# Tuning a minibinder for a Tessaracoccus heptad repeat protein

A helical surface that mixes nonpolar side chains with polar and charged ones poses a chemical problem: a binder has to cover the greasy parts closely without stripping water from groups that need it. Here that surface belongs to the X-X-X-Leu-X-X-Gly heptad repeat-containing protein from Tessaracoccus, and the sequence used may be just one domain of it. All structures and effects on binding are computed estimates, and none has been tested experimentally.

Target: MQFKKTTALTIAAFVGLATLSACGGGEQSTADACTVAQSTVASAESEITEAMSGVTSGEYAKVSEGFKTLSSSLSEAAGKVSNAEVKAALTDFQSGVEGFAGLFDGVEDGDMTALASKVTDLEQITTQISESATKLGELCPVS

Starting minibinder: MEEILARYLERLRRHPDYTEEELEELKREFREEVLRELERRRELKNLAEYIRYADFLFEAAVVMVKFEIILGERRRRRQ

Predicted complex (target, then binder):
């Protein structure tokens, strides 16, 4: 007897939650998931620009705060997305944004020495942001 | 320093398709300009630290442009 059966107990737990959620919609389409992701980024454009100005002005608390707010918005958006590929890419993008904000956490304004010590971490974060943004663009083409 | 970074931000904005090799070359150019400016001001102490700071600023500018490209790419494709 060599079968690996997934017990009905696992399925029953998921079915119970879905029933309570009033499952009228089924799986979210790629297009609907993309609208959530794209509108979140578009809504944050001015906040992103303002927070990034803190990098050159030495206002590192402003950078951290602004990108933490963006990270929270992306996390909330990912929670609304059920399409697996879009959710994964959006979650990776959010994680990169959170990492970027974290580089400035606890860094006193004007403390360039503290930032210089984080360049290797930033290079990795830049790669994560770039790759996840590219994936989102492939999944969610603007046409 | 802000003037130097602003010039490189504009170059990154005007050419969103830089390859990895081209970005590394731009990064080296930026680093050299920053170091030349610090030398001119007689502030070139802790050379390794200032190299890392210049590299940090450049990578942060790349991050900024990546956000802008996503938003601009959406607008361009809507025309």
């Amino acid at each position: 007897m060599q079968f690996k059966k997934t017990t009905a107990l696992t399925i029953a737990a998921f079915v119970g939650l879905a029933t309570l959620s009033a499952c009228g919609g089924g799986e979210q389409s790629t297009a609907d998931a993309c609208t959530v992701a794209q509108s979140t980024v578009a809504s944050a454009e001015s906040e992103i620009t303002e927070a990034m100005s803190g990098v050159t002005s030495g206002e590192y608390a402003k950078v951290s705060e602004g990108f933490k707010t963006l990270s929270s918005s992306l996390s909330e958006a990912a929670g609304k997305v059920s399409n697996a590929e879009v959710k994964a890419a959006l979650t990776d993008f959010q994680s990169g944004v959170e990492g970027f904000a974290g580089l400035f956490d606890g860094v006193e304004d004007g403390d360039m020495t503290a930032l210089a010590s984080k360049v290797t971490d930033l290079e990795q974060i830049t790669t994560q942001i770039s790759e996840s943004a590219t994936k989102l663009g492939e999944l969610c083409p603007v046409s | 320093m802000e003037e130097i970074l602003a010039r490189y931000l504009e170059r990154l904005r005007r050419h969103p398709d830089y390859t990895e090799e081209e970005l590394e070359e731009l990064k080296r150019e930026f680093r050299e300009e920053v170091l030349r400016e610090l030398e001119r001001r007689r502030e070139l102490k802790n050379l390794a630290e200032y190299i890392r700071y210049a590299d940090f600023l450049f990578e942060a500018a790349v991050v900024m442009v990546k956000f802008e490209i996503i938003l601009g790419e959406r607008r361009r494709r809507r025309q």

The 79-residue binder engages the target mainly through its third helix. Each mutant is built on the baseline, the best design so far, and compared with it. Mutations are always in the binder.

Mutant 1. Arg52→Tyr with Leu71→Ile is predicted to be neutral. Both lie on the third helix. Tyrosine rests against target Ala116 and Val119 as arginine did, and isoleucine keeps leucine's contacts with target Val41 and Glu45. Neither reaches new partners, which may explain the lack of change, and neither is kept.

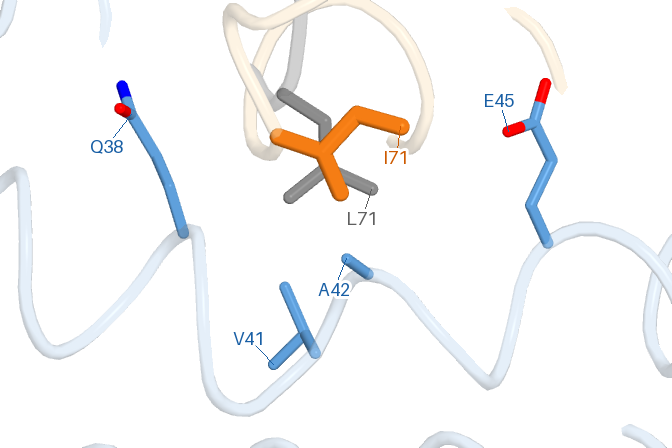
Leu71→Ile near target Val41 and Glu45, with the old binder laid onto the new pose, the old side chain in gray, the new one in orange and target residues in blue. These views use one predicted model apiece and draw its polar contacts as dashes; the description keeps to bonds found in a majority of the models.

Mutant 2. With Leu71→Phe and Arg74→Phe, the modelled interaction gets stronger. The ring at 71 adds target Ile48 to its neighbors Val41 and Glu45, while the ring at 74 stays beside target Gln38 and trades Val142 for Val41. The rings plausibly cover this nonpolar stretch better, though their separate contributions are unknown. This becomes the baseline.

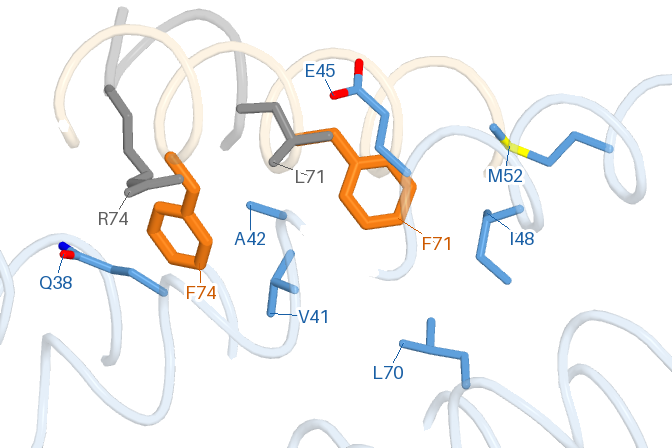
Leu71→Phe and Arg74→Phe beside target Gln38, Val41, Glu45 and Ile48.

Mutant 3. Arg77→Gln leaves predicted affinity about the same. Near the end of the third helix, the side chain moves from target Val142, in a loop, to Gln38, and binder Arg75 loses touch with target Glu45. Exchanging one peripheral contact for another seems to gain little, so the baseline stands.

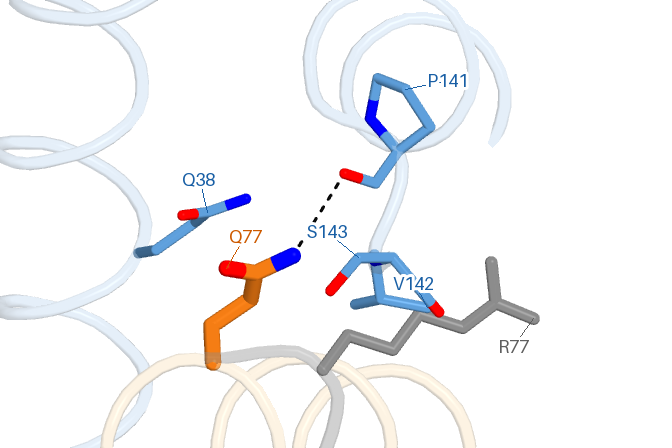
Arg77→Gln near target Gln38 and Val142.

Mutant 4. The combination of Glu49→Phe and Phe67→Trp ranks lower. Phe49 gives up a hydrogen bond to target Thr113 but spreads across Met112, Thr113 and Ala116. Trp67 stays in the pocket formed by the target's own Phe67, Phe93 and Val97, exchanging Met52 and Ile129 for Ile48 and Leu70. The larger ring may fit less well, or the lost hydrogen bond may matter. Both mutations are dropped.

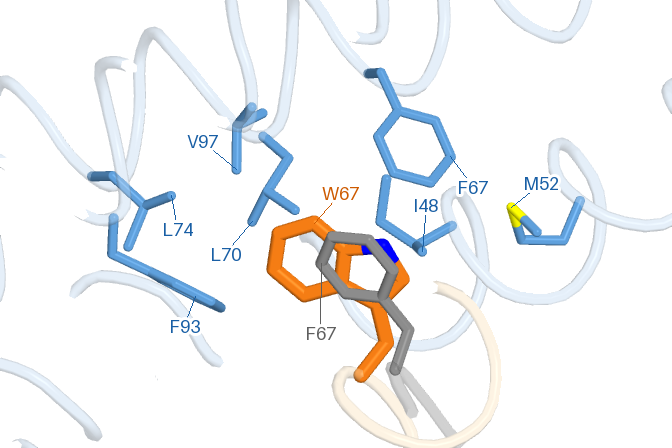
Phe67→Trp in the binder, among target Ile48, Phe67, Leu70, Phe93 and Val97.

Mutant 5. Glu59→Leu, in the middle of the third helix, is predicted to be beneficial. The glutamate lay against target Leu122 and close to the like charge of target Glu123. Leucine touches the same residues, probably removing a repulsion while giving Leu122 a nonpolar partner. The gain comes even though binder Lys27 loses its salt bridge to target Glu123. Leu59 joins the baseline.

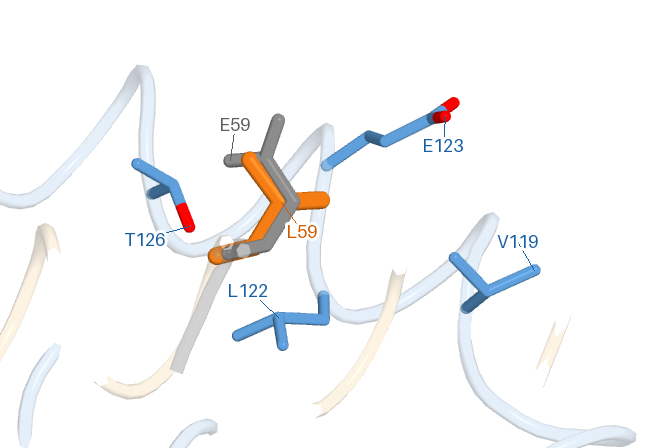
Glu59→Leu facing target Leu122 and Glu123.

Mutant 6. Predicted affinity rises with Glu49→Leu, Tyr50→His and Glu73→Ile. Leu49 replaces the hydrogen bond to target Thr113 with packing against Thr113 and Ala116. Ile73 settles against target Val142, which glutamate only grazed, while His50 draws back from target Met112. Swapping acids for nonpolar groups at both ends of the helix may help, but no single mutation can take the credit. All three are carried forward.

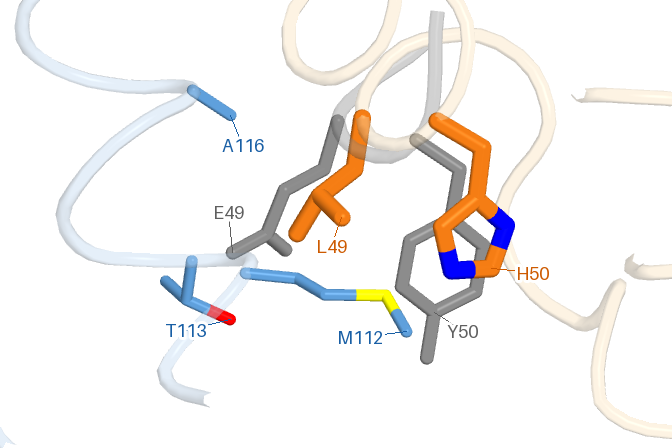
Glu49→Leu and Tyr50→His near target Met112, Thr113 and Ala116.

Mutant 7. When Tyr53→Phe is paired with Met64→Ala, predicted affinity falls. On the third helix, residue 53 keeps target Met112 but loses Leu115, and the short alanine keeps target Met52 but no longer reaches Val55. Thinner packing is a possible cause, though it cannot be assigned to either position. The baseline is unchanged.

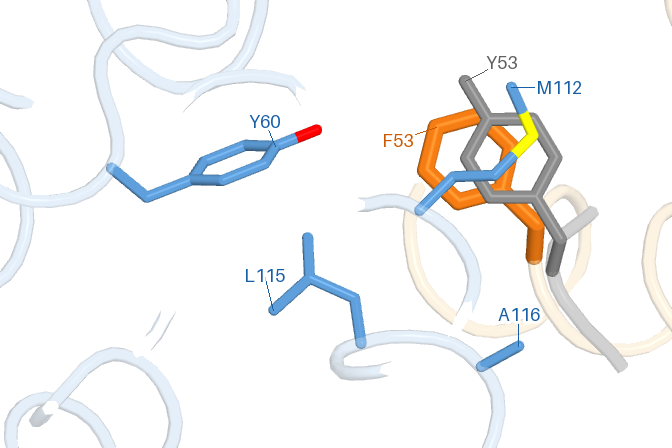
Tyr53→Phe near target Tyr60, Met112 and Leu115.

Mutant 8. Glu2→Arg and Glu68→Arg together weaken the modelled interaction. On the first helix, Arg2 still meets target Thr56 but lets go of Ser57. Arg68 finds no lasting partner where glutamate leaned on target Met52. The charge reversals seem to cost contacts without forming salt bridges in return, and both are discarded.

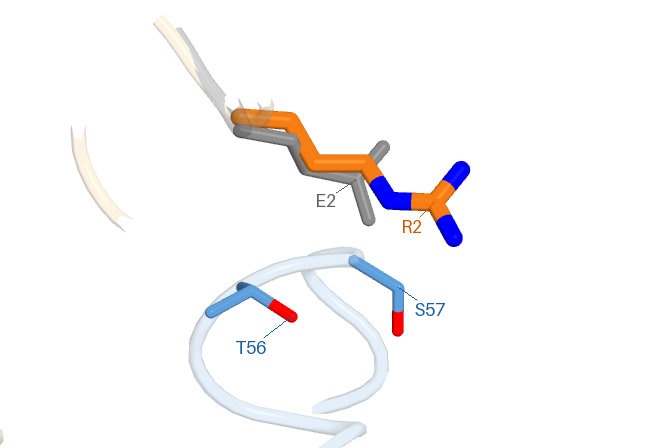
Glu2→Arg beside target Thr56 and Ser57.

Mutant 9. Leu5→Ile makes no appreciable difference to predicted affinity. Either isomer lies against target Thr56, so this first-helix position appears indifferent to where the side chain branches. Leucine stays.

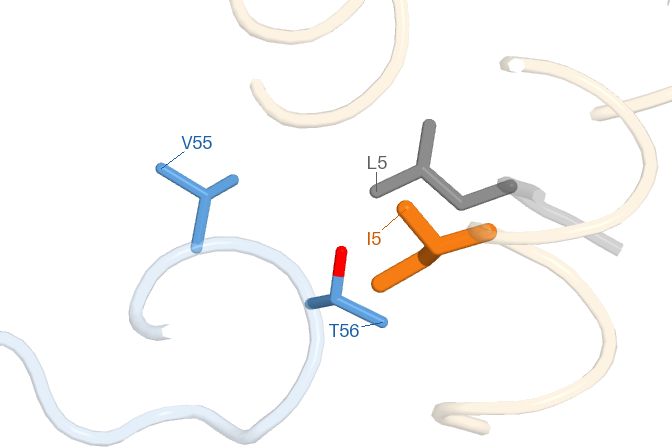
Leu5→Ile next to target Val55 and Thr56.

Mutant 10. Leu9→Ala, Glu68→Asn and Phe71→His produce a design that ranks far lower. Ala9 loses a faint contact with target Thr56, and Asn68 loses target Met52. His71 touches target Glu45 in place of Ile48 and Leu70, which the phenylalanine covered. A polar ring probably suits that greasy patch poorly, but the other mutations may share the cost. None is retained.

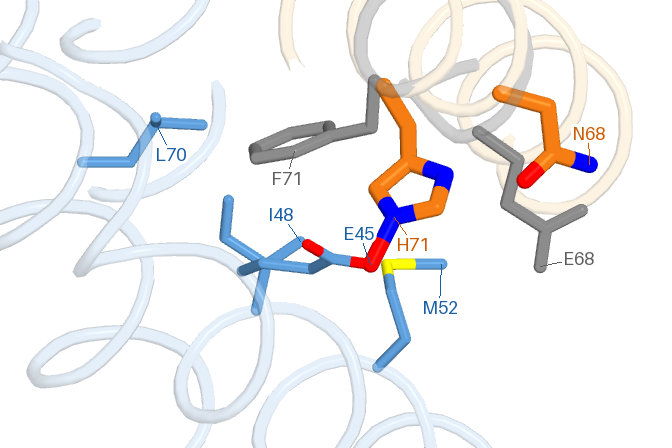
Phe71→His and Glu68→Asn near target Glu45, Ile48, Met52 and Leu70.

Mutant 11. For Met64→Asp with Phe71→Leu, the prediction is neutral. Asp64 keeps target Met52 and loses Val55, while Leu71 holds target Ile48 and exchanges Leu70 for Glu45. Binder Lys27 also regains its salt bridge to target Glu123, which may offset a loss. The result suggests that position 71 does not need a ring and that losing Val55 alone does not explain mutant 7. The baseline stays.

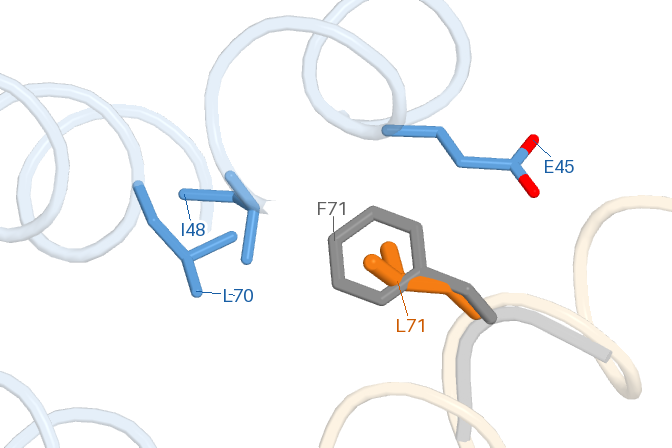
Phe71→Leu beside target Glu45, Ile48 and Leu70.

Mutant 12. Predicted affinity is much lower with Leu9→Ile, Phe56→Met and Phe74→Leu. The whole binder shifts, and Ile9 only brushes target Met52. Phe56 sat among target Leu103, Phe104, Leu115, Lys118, Val119 and Leu122; methionine keeps Phe104 and Leu115 but otherwise turns to Val55 and Phe100. Leu74 loses target Gln38 and Val41, along with a backbone hydrogen bond to Gln38. One or both rings may have anchored the pose, and the mutations are set aside.

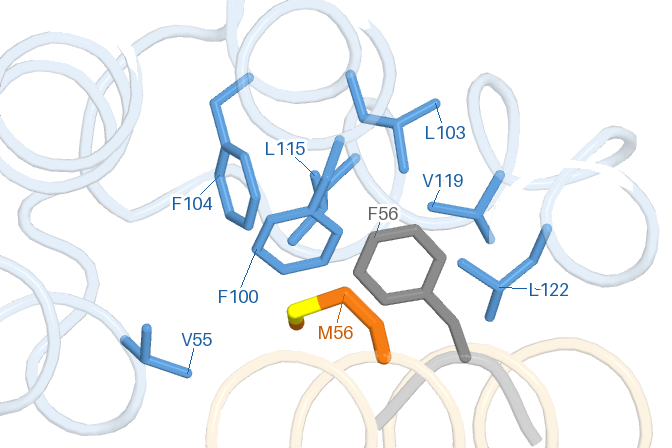
Phe56→Met among target Phe100, Leu103, Phe104, Leu115 and Leu122.

Mutant 13. Tyr53→Phe, Ile70→Val and Arg77→Gln strengthen the modelled interaction. Phe53 preserves the contacts with target Met112 and Leu115, and the smaller Val70 still meets target Phe93, Ala133 and Leu136. Where arginine had no stable partner, Gln77 lies against target Cys34 and hydrogen-bonds to the backbone of Pro141. That bond may contribute, yet the same mutation was neutral in mutant 3, and Phe53 was part of the lower-ranking mutant 7, so context appears to matter. All three enter the baseline.

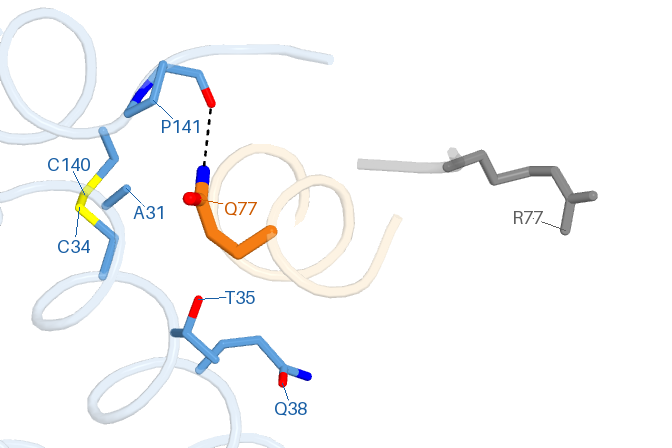
Arg77→Gln near target Cys34, Gln38 and Pro141, with the old binder laid onto the new pose.

Mutant 14. Leu5→Phe, Leu9→Phe and Lys66→Asn are predicted to be strongly deleterious. The first-helix rings make firmer contact than the leucines, Phe5 with target Thr56 and Phe9 with target Met52. On the third helix, Asn66 keeps target Ile129, Ser130 and Ala133 and adds a hydrogen bond to Ser130. Elsewhere, binder Glu2, Leu38 and Glu68 lose contacts, so the bulky rings may disturb how the helices sit. The baseline is kept.

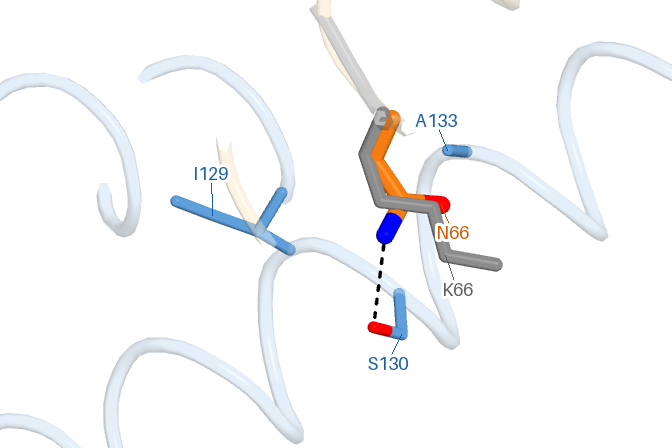
Lys66→Asn facing target Ile129, Ser130 and Ala133.

Mutant 15. With Lys66→Asn, Gly72→Glu and Arg78→Ser, predicted affinity falls sharply. Asn66 again hydrogen-bonds to target Ser130, residue 72 has no steady partner before or after, and Ser78 only skims target Gln38, on which arginine rested. These modest changes do not account for so large a drop. None is adopted.

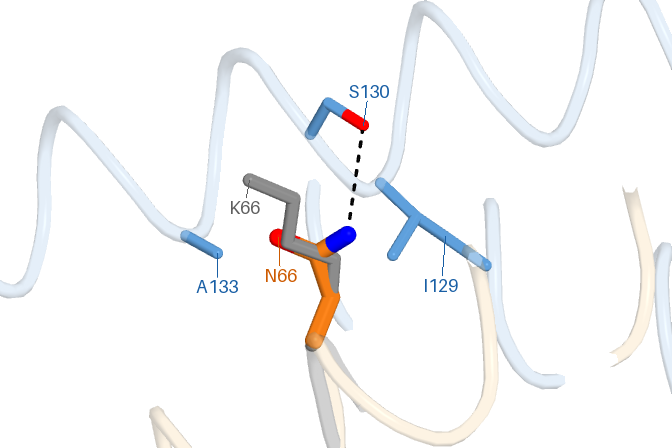
Lys66→Asn alongside target Ile129, Ser130 and Ala133.

Mutant 16. Combining Leu5→Phe, Lys27→Arg and Lys66→Asn lowers predicted affinity. From the second helix, Arg27 forms a salt bridge to target Glu123 that lysine was not making. Phe5 meets target Thr56 and Asn66 bonds to target Ser130, but binder Leu38 and Phe53 lose target Met112 and Leu115, respectively. The new polar links may not repay the lost nonpolar packing, and the baseline holds.

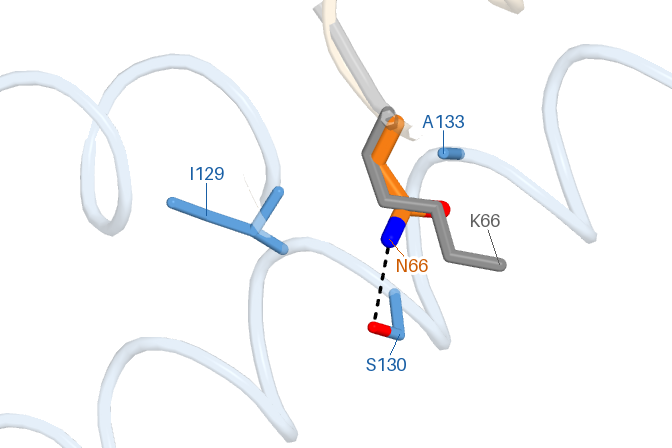
Lys66→Asn with target Ile129, Ser130 and Ala133.

Mutant 17. Leu5→Phe with Arg78→Ser ranks lower. Phe5 leans on target Thr56, and Ser78 this time keeps the contact with target Gln38. However, binder Glu2 loses target Thr56 and Ser57, and binder Leu38 loses target Met112. Every Phe5 mutant loses the Ser57 and Met112 contacts, hinting that the ring displaces its neighbors, although other mutants lose them too. Neither mutation is kept.

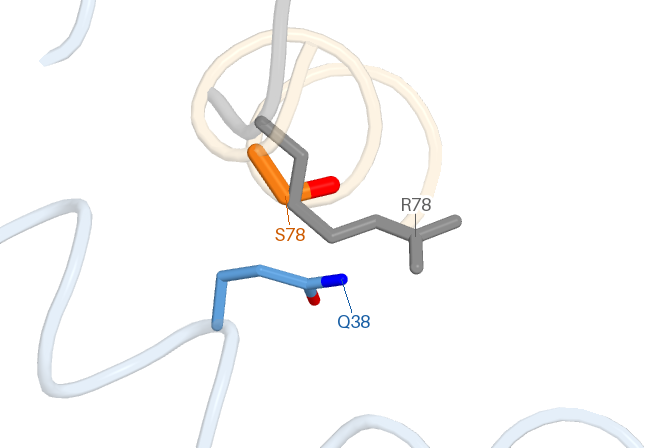
Arg78→Ser beside target Gln38.

Mutant 18. The modelled interaction gets weaker with Ala48→Glu, Lys66→Asn and Phe67→Ala. Residue 48 stays clear of the target, and Asn66 repeats its hydrogen bond to target Ser130. The binder's ring at 67 was surrounded by target Phe67, Leu70, Phe93, Val97, Phe100 and Ile129, whereas alanine only grazes Phe67 and Phe93. An underfilled pocket is a plausible cause, but Asn66 accompanies lower rankings even with the ring present. These mutations are also dropped.

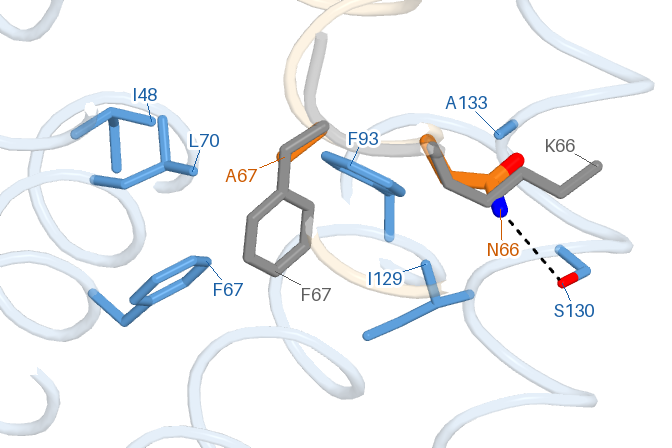
Phe67→Ala and Lys66→Asn in the binder, near target Phe67, Phe93, Ile129 and Ser130.

The best design overall is mutant 13, which ranks far above the starting binder and has a confidently predicted interface. It carries Glu49→Leu, Tyr50→His, Tyr53→Phe, Glu59→Leu, Ile70→Val, Leu71→Phe, Glu73→Ile, Arg74→Phe and Arg77→Gln, all on the third helix.

Final minibinder: MEEILARYLERLRRHPDYTEEELEELKREFREEVLRELERRRELKNLALHIRFADFLFLAAVVMVKFEIVFGIFRRQRQ

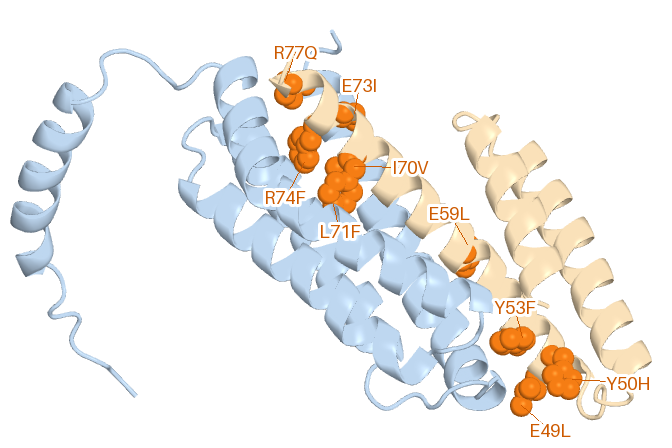
The final complex, with the target in pale blue, the binder in pale orange and side chains that differ from the start as orange spheres.

The predictions favor a long helix with a largely nonpolar face. Binder Phe56 sits among target Leu103, Phe104, Leu115 and Leu122, and binder Phe67 fills the pocket around target Phe93, Val97 and Phe100. Between them, Val63 covers target Phe100, Thr126 and Ile129. The clearest single preference is for leucine over glutamate at binder position 59, facing target Leu122 and Glu123.

Evidence from combined mutations favors nonpolar side chains at binder positions 49, 70 and 73, phenylalanine or leucine at 71 against target Ile48, and phenylalanine at 74 over target Gln38 and Val41. At the rim, glutamine at 77 can reach the backbone of target Pro141, though its benefit is not established.

The predictions argue against a like charge close to target Glu123. Less certainly, since these changes never came alone, they disfavor replacing the binder's rings at 56, 67 and 74, placing histidine at 71, reversing the charges at 2 and 68, and introducing Phe5, Asn66 or Ser78. An added hydrogen bond or salt bridge does not by itself raise predicted affinity here, so the models favor protecting the nonpolar packing first.